The nanobody covered a mostly helical surface of a DUF1048 domain-containing protein from Bacillota, where hydrophobic side chains lay beside an acidic stretch. Both chains are numbered sequentially as shown, without a standard antibody scheme. All structures were modeled rather than measured, so every effect on binding is a prediction.

Target sequence: MFKWYKKYREEKRDYKLYKKRIAALPEDYKTAMKAIETYLWNFAKGAGMFEILKNVLEMFENAAADNLELKAVIGDDLAEFADNLLNEYPEETWMDKQRTKLRDSIK

Starting nanobody: QVQLVESGGGLVQAGGSLTLSCVASGRTPSIYRVGWFRQAPGKEREFVAAIRWNSGRTNYADSVKGRFTISRDDAKNTVYLQMNSLKPEETAVYYCAAVVIFRDSGRFTLYLYWGQGTQVTVSS

A model of the two together, with the target as the first chain:
């Protein structure tokens, strides 16, 4: 099996599982996860954003399993939470790519 | 890994005060939010108070507003819960919890860490 084909099949399977996992969340977590996904993909320059989203999903699953309300875990400002995720991974965003191009234009 | 250690629990009379502490240790984490939860015997764990690390913005359960104050000390990686005018129904194990967001060895880490808890007993 060609290495690129094996990698493609693994990524497709991971995405199907990820969607099933979101669907299994309690409603408040599901709504937040979908909103975060939509928001973060607006900034994504590539597949690295999917790793961030899978980690958010895992934390949400663990918190939901503990019967914690979403707002008790992340607070009442979903945009603030999502922006903090972006700040920890700026290199996964188009904004950082454009900033790097600007920075390098005068070197 | 992050480790959370609570202290300051004990026995207090109704109307009294206690200060709980939660010390975060381990690797230098990017703490997003730290909160206090409590669990009375036979009840589910409930939210008490939280502080957003960078902004200092606080949230309180309605049942404790005006009586409890959460604060932080950045230099010591410590969160405090000042509890005033304590009521017998506030007898519980109090847990510290932290949402941590950082990169570790090229991997994104987002996790909710829990302390072991500290017992607070409010006698009538």
């Amino acid at each position: 099996m060609f290495k690129w084909y094996k990698k493609y099949r693994e990524e497709k399977r991971d995405y199907k599982l990820y969607k099933k996992r979101i669907a299994a969340l309690p409603e408040d977590y599901k709504t937040a996860m979908k909103a975060i996904e939509t928001y973060l993909w607006n900034f994504a320059k590539g597949a690295g954003m999917f790793e961030i989203l899978k980690n958010v999903l895992e934390m949400f699953e663990n918190a939901a399993a503990d019967n914690l309300e979403l707002k008790a875990v992340i607070g009442d400002d979903l945009a603030e939470f999502a922006d903090n995720l972006l700040n920890e991974y700026p290199e996964e965003t188009w904004m950082d790519k454009q900033r790097t191009k600007l920075r390098d234009s005068i070197k | 890994q992050v480790q959370l250690v609570e202290s300051g629990g004990g026995l207090v009379q109704a109307g009294g005060s206690l200060t709980l502490s939660c010390v975060a240790s381990g690797r230098t984490p990017s703490i997003y939010r730290v909160g206090w939860f409590r669990q009375a015997p036979g009840k589910e764990r409930e939210f008490v108070a939280a502080i957003r690390w960078n902004s200092g913005r606080t949230n309180y359960a309605d049942s404790v507003k005006g009586r409890f104050t959460i604060s932080r000390d950045d230099a010591k990686n410590t969160v405090y819960l000042q509890m005033n005018s304590l009521k017998p129904e506030e007898t519980a194990v109090y847990y510290c919890a932290a949402v941590v967001i950082f990169r570790d060895s090229g991997r994104f880490t987002l996790y909710l860490y829990w302390g072991q808890g500290t017992q607070v007993t409010v006698s009538s």

Each variant carried one nanobody edit and was compared with the working design, the best sequence up to that point.

## Variant 1: S30->E

The S30->E edit in CDR1 was predicted to be severely damaging. S30 had touched and hydrogen-bonded to target E88, whereas the variant had no reliable binding pose. A carboxylate here was probably repelled by that glutamate.

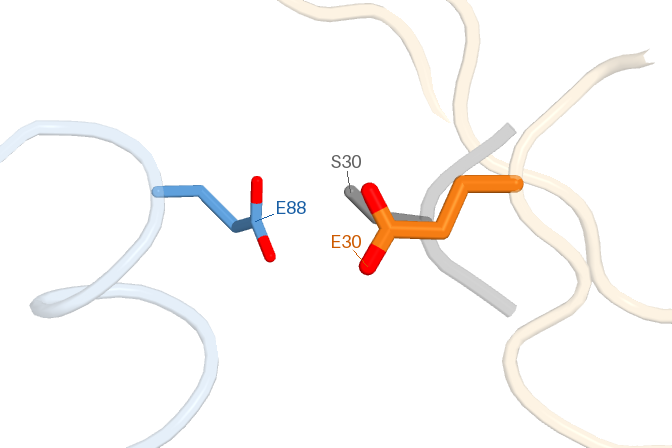
S30->E beside target E88, with the old side chain in gray, the new one in orange and the target in blue. Here and below, any dashes link polar atoms that lie close in one sampled model; the discussion ignores those that don't recur across predictions.

## Variant 2: L110->T

With L110->T in CDR3, the nanobody was far less likely to bind, by the model. Leucine had rested against target V56, M59, F81 and L85, its backbone hydrogen-bonding to N55. No dependable pose emerged, suggesting that threonine was too short and polar for this hydrophobic patch.

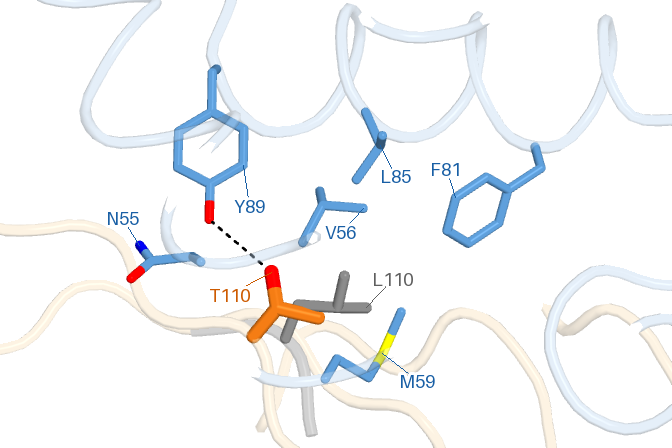
L110->T with target N55, V56, M59, F81 and L85.

## Variant 3: Y32->F

Y32->F in CDR1 was predicted to be highly damaging. Tyrosine had contacted target I74, E80, F81 and N84 and hydrogen-bonded to the I74 backbone. Removing only its hydroxyl left the pose uncertain, implying that this polar group mattered in the starting design.

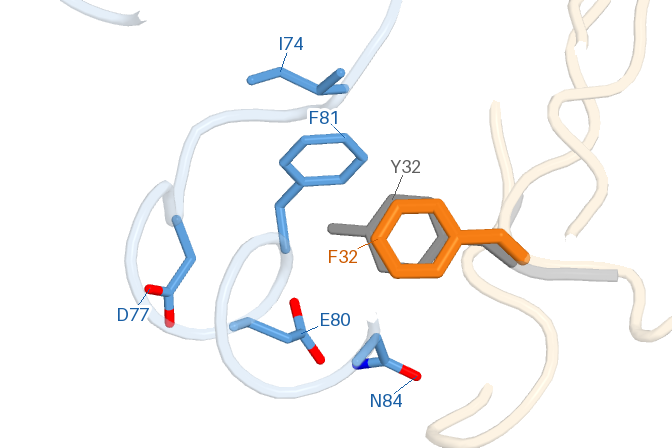
Y32->F with target I74, E80, F81 and N84.

## Variant 4: Y32->K

By the model, Y32->K made binding much less likely. Lysine could in principle pair with target E80, but no convincing complex formed. A flexible, charged chain apparently could not replace the ring lying against target I74 and F81.

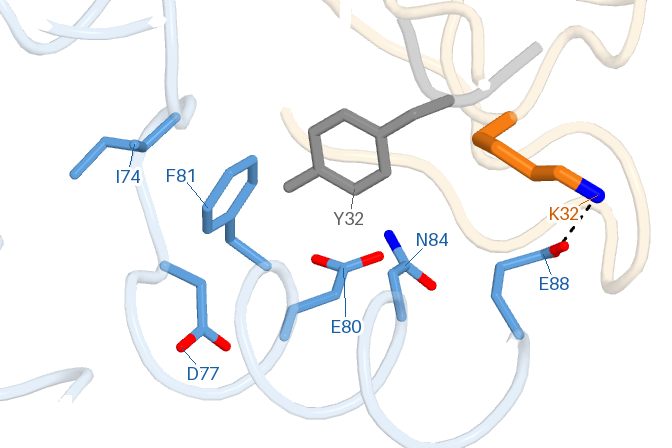
Y32->K with target I74, D77, E80, F81 and E88.

## Variant 5: R33->Y

Severe damage was predicted for R33->Y in CDR1. Arginine had hydrogen-bonded to the backbone of target A72 and V73 and lain along V73 to G75. The variant's placement was unreliable, perhaps because a rigid ring could not reproduce arginine's fit.

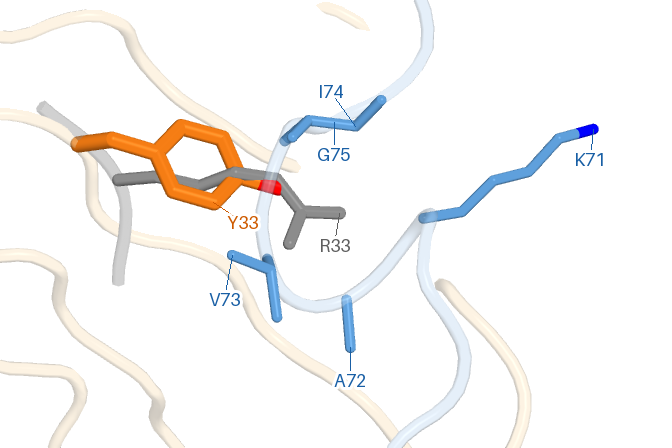
R33->Y with target residues K71 to G75.

## Variant 6: Y111->P

The CDR3 edit Y111->P left the nanobody far less likely to bind, by the model. Tyrosine had only grazed target M59, and proline made no lasting contact. Elsewhere, S30 lost its hydrogen bond to target E88, and R33 lost its bond to target V73 and contact with G75. Proline's constrained backbone may have distorted the loop.

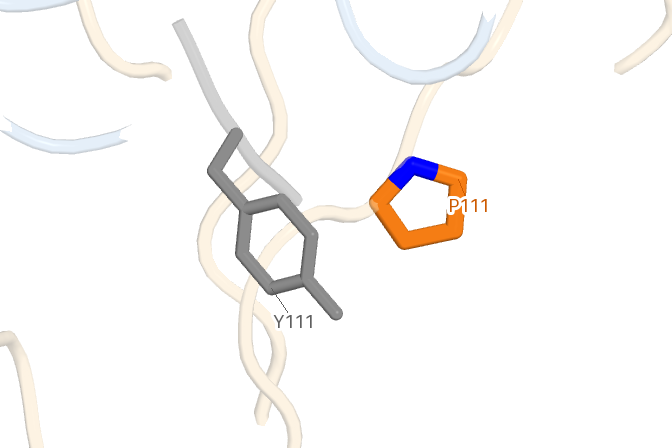
Y111->P, with no target residue near enough to show.

## Variant 7: S30->D

S30->D was predicted to be strongly damaging. In place of serine's hydrogen bond to target E88, the model offered no trustworthy pose. Both acids thus fared alike, pointing to charge rather than length as the problem.

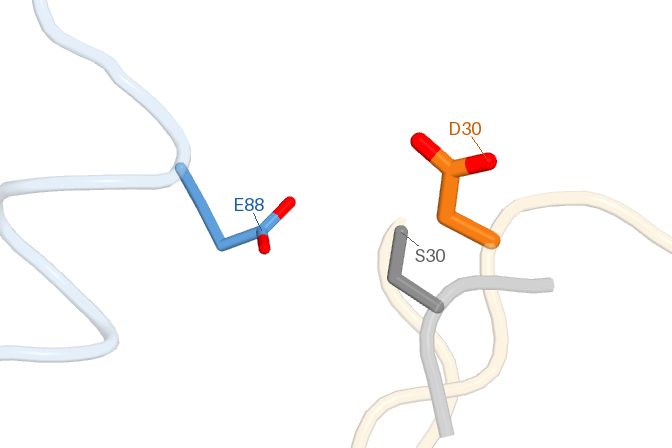
S30->D beside target E88.

## Variant 8: Y32->W

Binding was much less likely with Y32->W, by the model, and the complex could not be placed with confidence. Although aromatic and able to donate a hydrogen bond, tryptophan may have been the wrong shape for tyrosine's site among target I74, E80, F81 and N84.

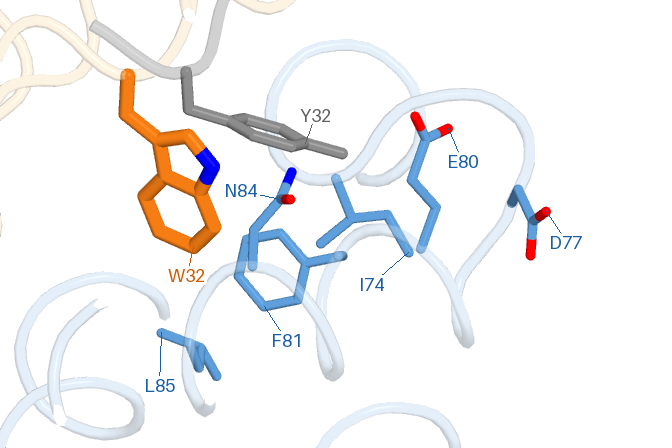
Y32->W with target I74, E80, F81, N84 and L85.

## Variant 9: Y111->G

Y111->G was predicted to be advantageous and entered the working design. Like tyrosine, glycine only brushed target M59, so the changes lay elsewhere. Framework E44 gained a hydrogen bond to target N67, while I101 and L110 gained contacts with target N84 and N55, respectively. Y32 lost its contact and hydrogen bond with target I74, but now bonded to the F81 backbone. Flexibility, the opposite of proline's constraint, may have let CDR3 settle better.

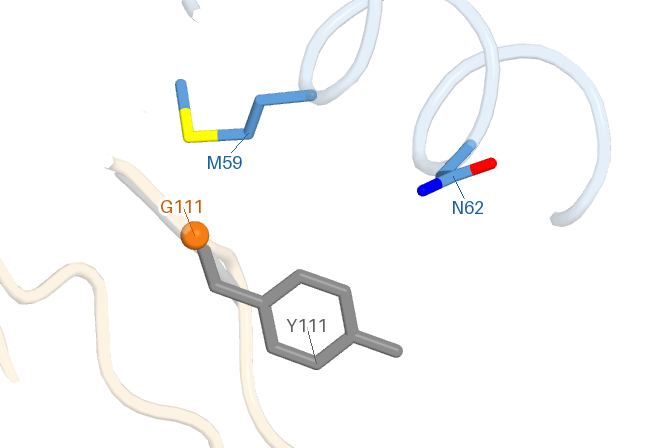
Y111->G with target M59 and N62.

## Variant 10: R33->P

Added to the G111 design, R33->P was predicted to be very damaging. Arginine had by then been hydrogen-bonding to the backbone of target K71, A72 and V73. Proline has no donor to offer, which probably explained the lack of a credible pose.

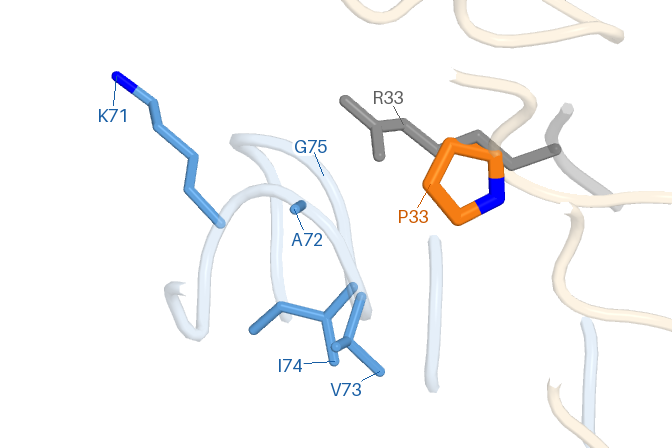
R33->P with target residues K71 to G75.

## Variant 11: L112->N

The CDR3 edit L112->N made the nanobody far less likely to bind, by the model. Leucine had leaned on target M59, whereas asparagine merely skimmed M59, A63 and V73. R52 gained a hydrogen bond to target N84, but R33 lost interactions with target K71, V73 and G75. An amide seemed ill-suited to these nonpolar neighbors.

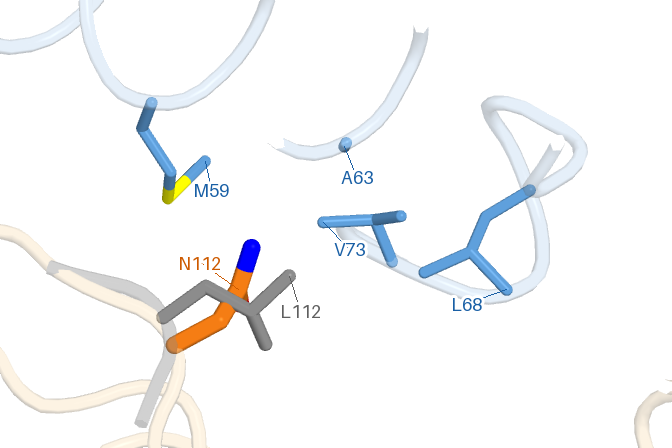
L112->N with target M59, A63, L68 and V73.

## Variant 12: Y32->V

Y32->V was predicted to be damaging. Valine retained contact with target N84 but lost E80 and F81, including the backbone hydrogen bond. New bonds elsewhere, to target N55 and D76, came with the loss of E44's bond to target N67. Tyrosine's combination of ring and hydroxyl appeared hard to replace, though the milder penalty here arose on a different background from the earlier Y32 edits.

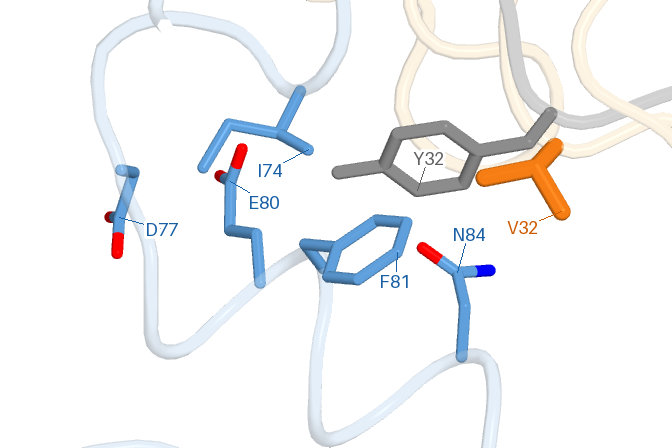
Y32->V with target I74, E80, F81 and N84.

## Variant 13: R33->T

By the model, the R33->T variant was less likely to bind. Threonine scarcely reached target V73 and made none of arginine's backbone hydrogen bonds, presumably being too short. Y32 regained target I74 and nanobody S55 bonded to target E80, but R52 lost its salt bridge to E80.

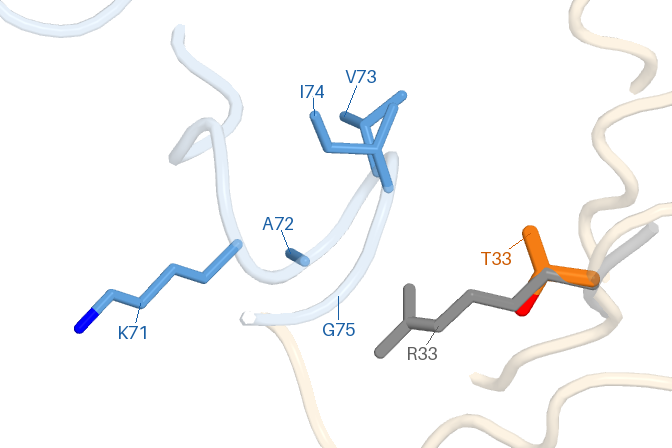
R33->T with target residues K71 to G75.

## Variant 14: N59->D

N59->D in CDR2 was predicted to be tolerated, with no clear gain, and was not kept. Asparagine had hardly touched target D76. Aspartate put a like charge near it, and R33 lost contact with target V73 and G75. Repulsion at this marginal contact apparently cost little.

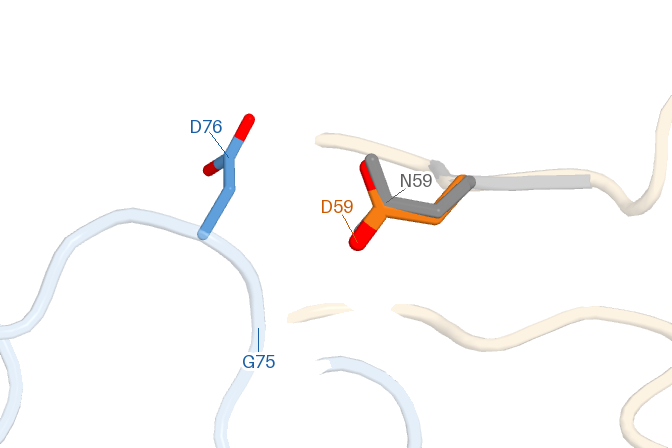
N59->D with target G75 and D76.

## Variant 15: L110->N

The model rated the nanobody less likely to bind with L110->N. Asparagine kept contact with target N55 but gave up V56, M59, F81 and L85. New hydrogen bonds from F108 to target N55 and W114 to target D66 did not compensate. As with threonine, a polar residue seemed unable to cover the hydrophobic patch.

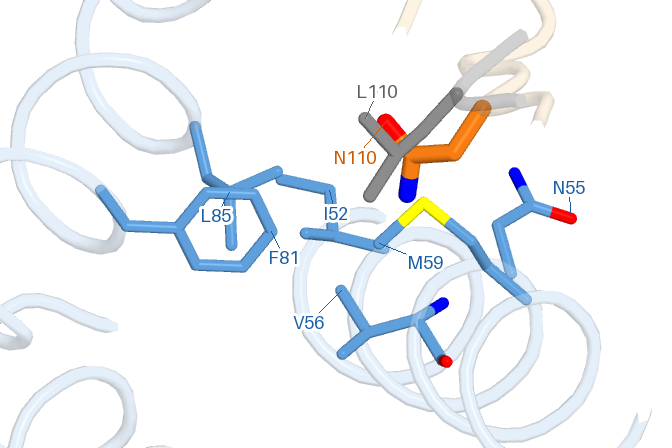
L110->N with target N55, V56, M59, F81 and L85.

## Variant 16: R33->Y

Repeated on the G111 design, R33->Y was again predicted to be severely damaging. This time tyrosine hydrogen-bonded to the backbone of target K71 and A72, though not V73. Y32's bond shifted from target F81 to I74, L112 lost target M59, and R52 gained a salt bridge to target D76. These mixed changes did not explain so large a penalty.

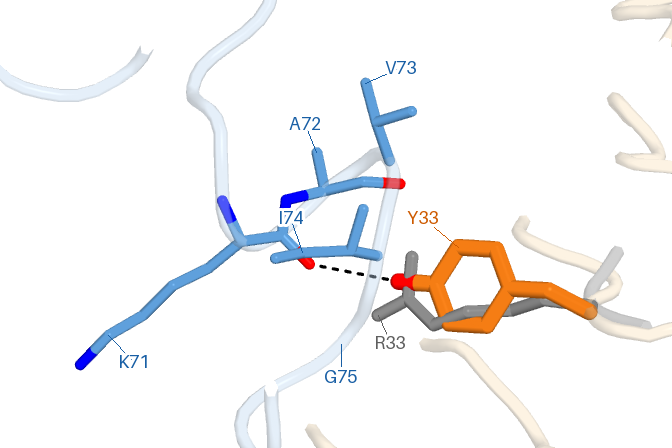
R33->Y with target K71, A72, V73, I74 and G75.

## Variant 17: V99->Y

V99->Y in CDR3 made binding far less likely, by the model. Valine had sat against target M59 and V73, and no well-defined pose remained with tyrosine. Its large, polar-tipped ring probably did not fit this nonpolar space.

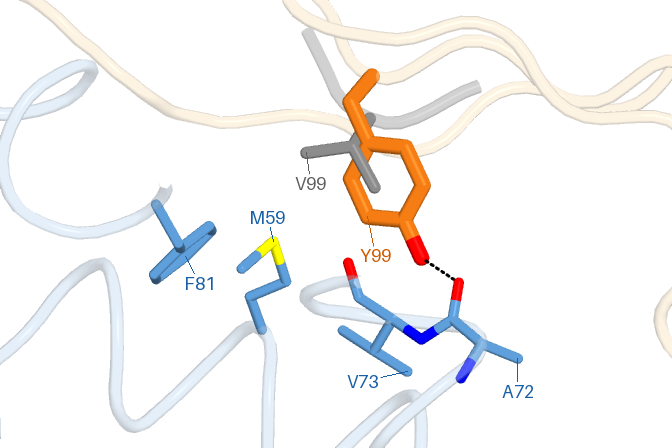
V99->Y with target M59, A72, V73 and F81.

## Variant 18: V99->L

V99->L was predicted to be advantageous and joined G111 in the working design. Leucine kept target M59 and exchanged V73 for I74 and F81. I101 also reached target F81, while R52 and R103 gained hydrogen bonds to target N84 and E88, respectively. Some contacts lapsed, including L112's with target M59. A modestly longer aliphatic chain appeared to fill the space without tyrosine's bulk.

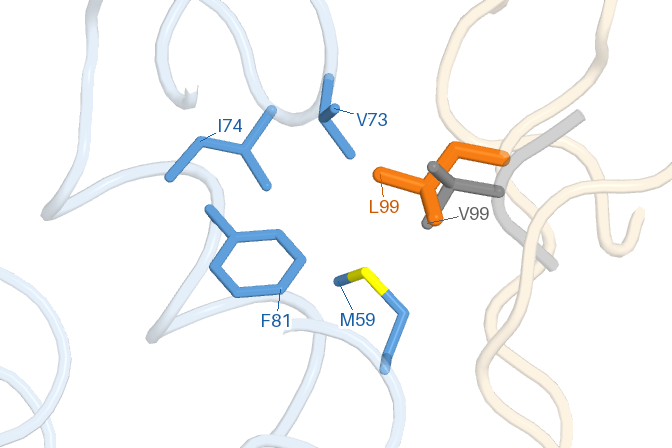
V99->L with target M59, V73, I74 and F81.

## Variant 19: N54->S

The CDR2 edit N54->S was predicted to be tolerated, leaving the outlook essentially unchanged, and was not retained. Neither residue made persistent contact with the target, which probably accounted for the indifference.

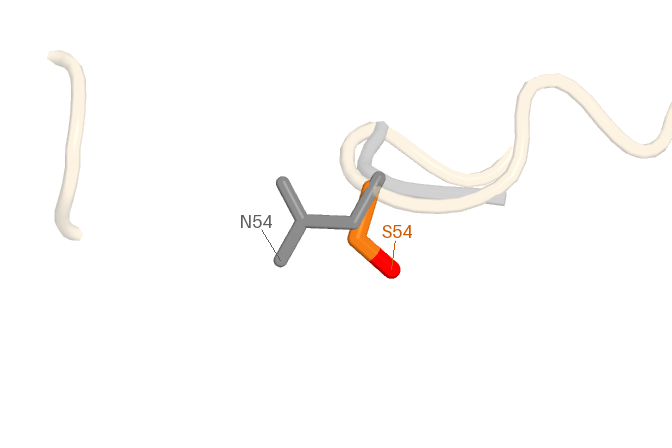
N54->S, with no target residue close enough to draw.

## The resulting design and the target's preferences

The best design, V99->L/Y111->G, was far more likely to bind than the starting nanobody, by the model, and its interface was predicted with confidence.

Final sequence: QVQLVESGGGLVQAGGSLTLSCVASGRTPSIYRVGWFRQAPGKEREFVAAIRWNSGRTNYADSVKGRFTISRDDAKNTVYLQMNSLKPEETAVYYCAALVIFRDSGRFTLGLYWGQGTQVTVSS

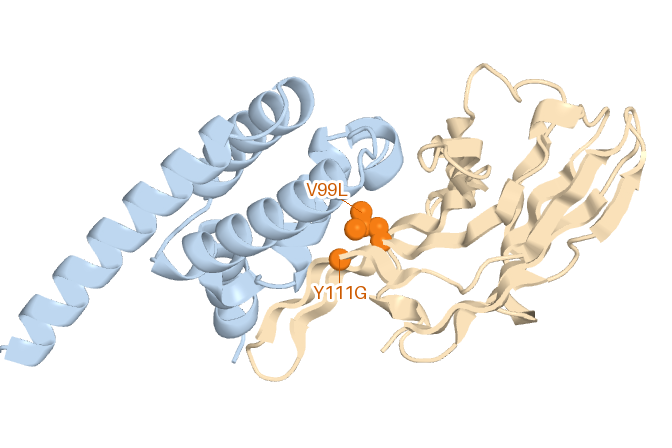
The final complex, with the target in pale blue, the nanobody in pale orange and the edited side chains as orange spheres.

The predictions favored hydrophobic CDR3 side chains over the target's nonpolar patch: L110 against V56, M59, F81 and L85, L99 against M59, I74 and F81, and L112 beside V73. In CDR1 they favored tyrosine at 32, against target E80, F81 and N84, and arginine at 33, bonding to the target backbone from K71 to V73. Glycine was preferred at 111, probably for loop flexibility.

Other contacts were modeled but never tested by an edit. Nanobody I101 and F108 extended the hydrophobic cover, and framework F37, F47 and W114 covered target L68 and A72. Nanobody R52, R57 and R103 formed salt bridges with the target's acidic D76, D77, E80 and E91.

The predictions argued against acids at position 30, polar residues at 110 or 112, a bulky ring at 99, proline at 111, and every replacement tried for Y32 or R33.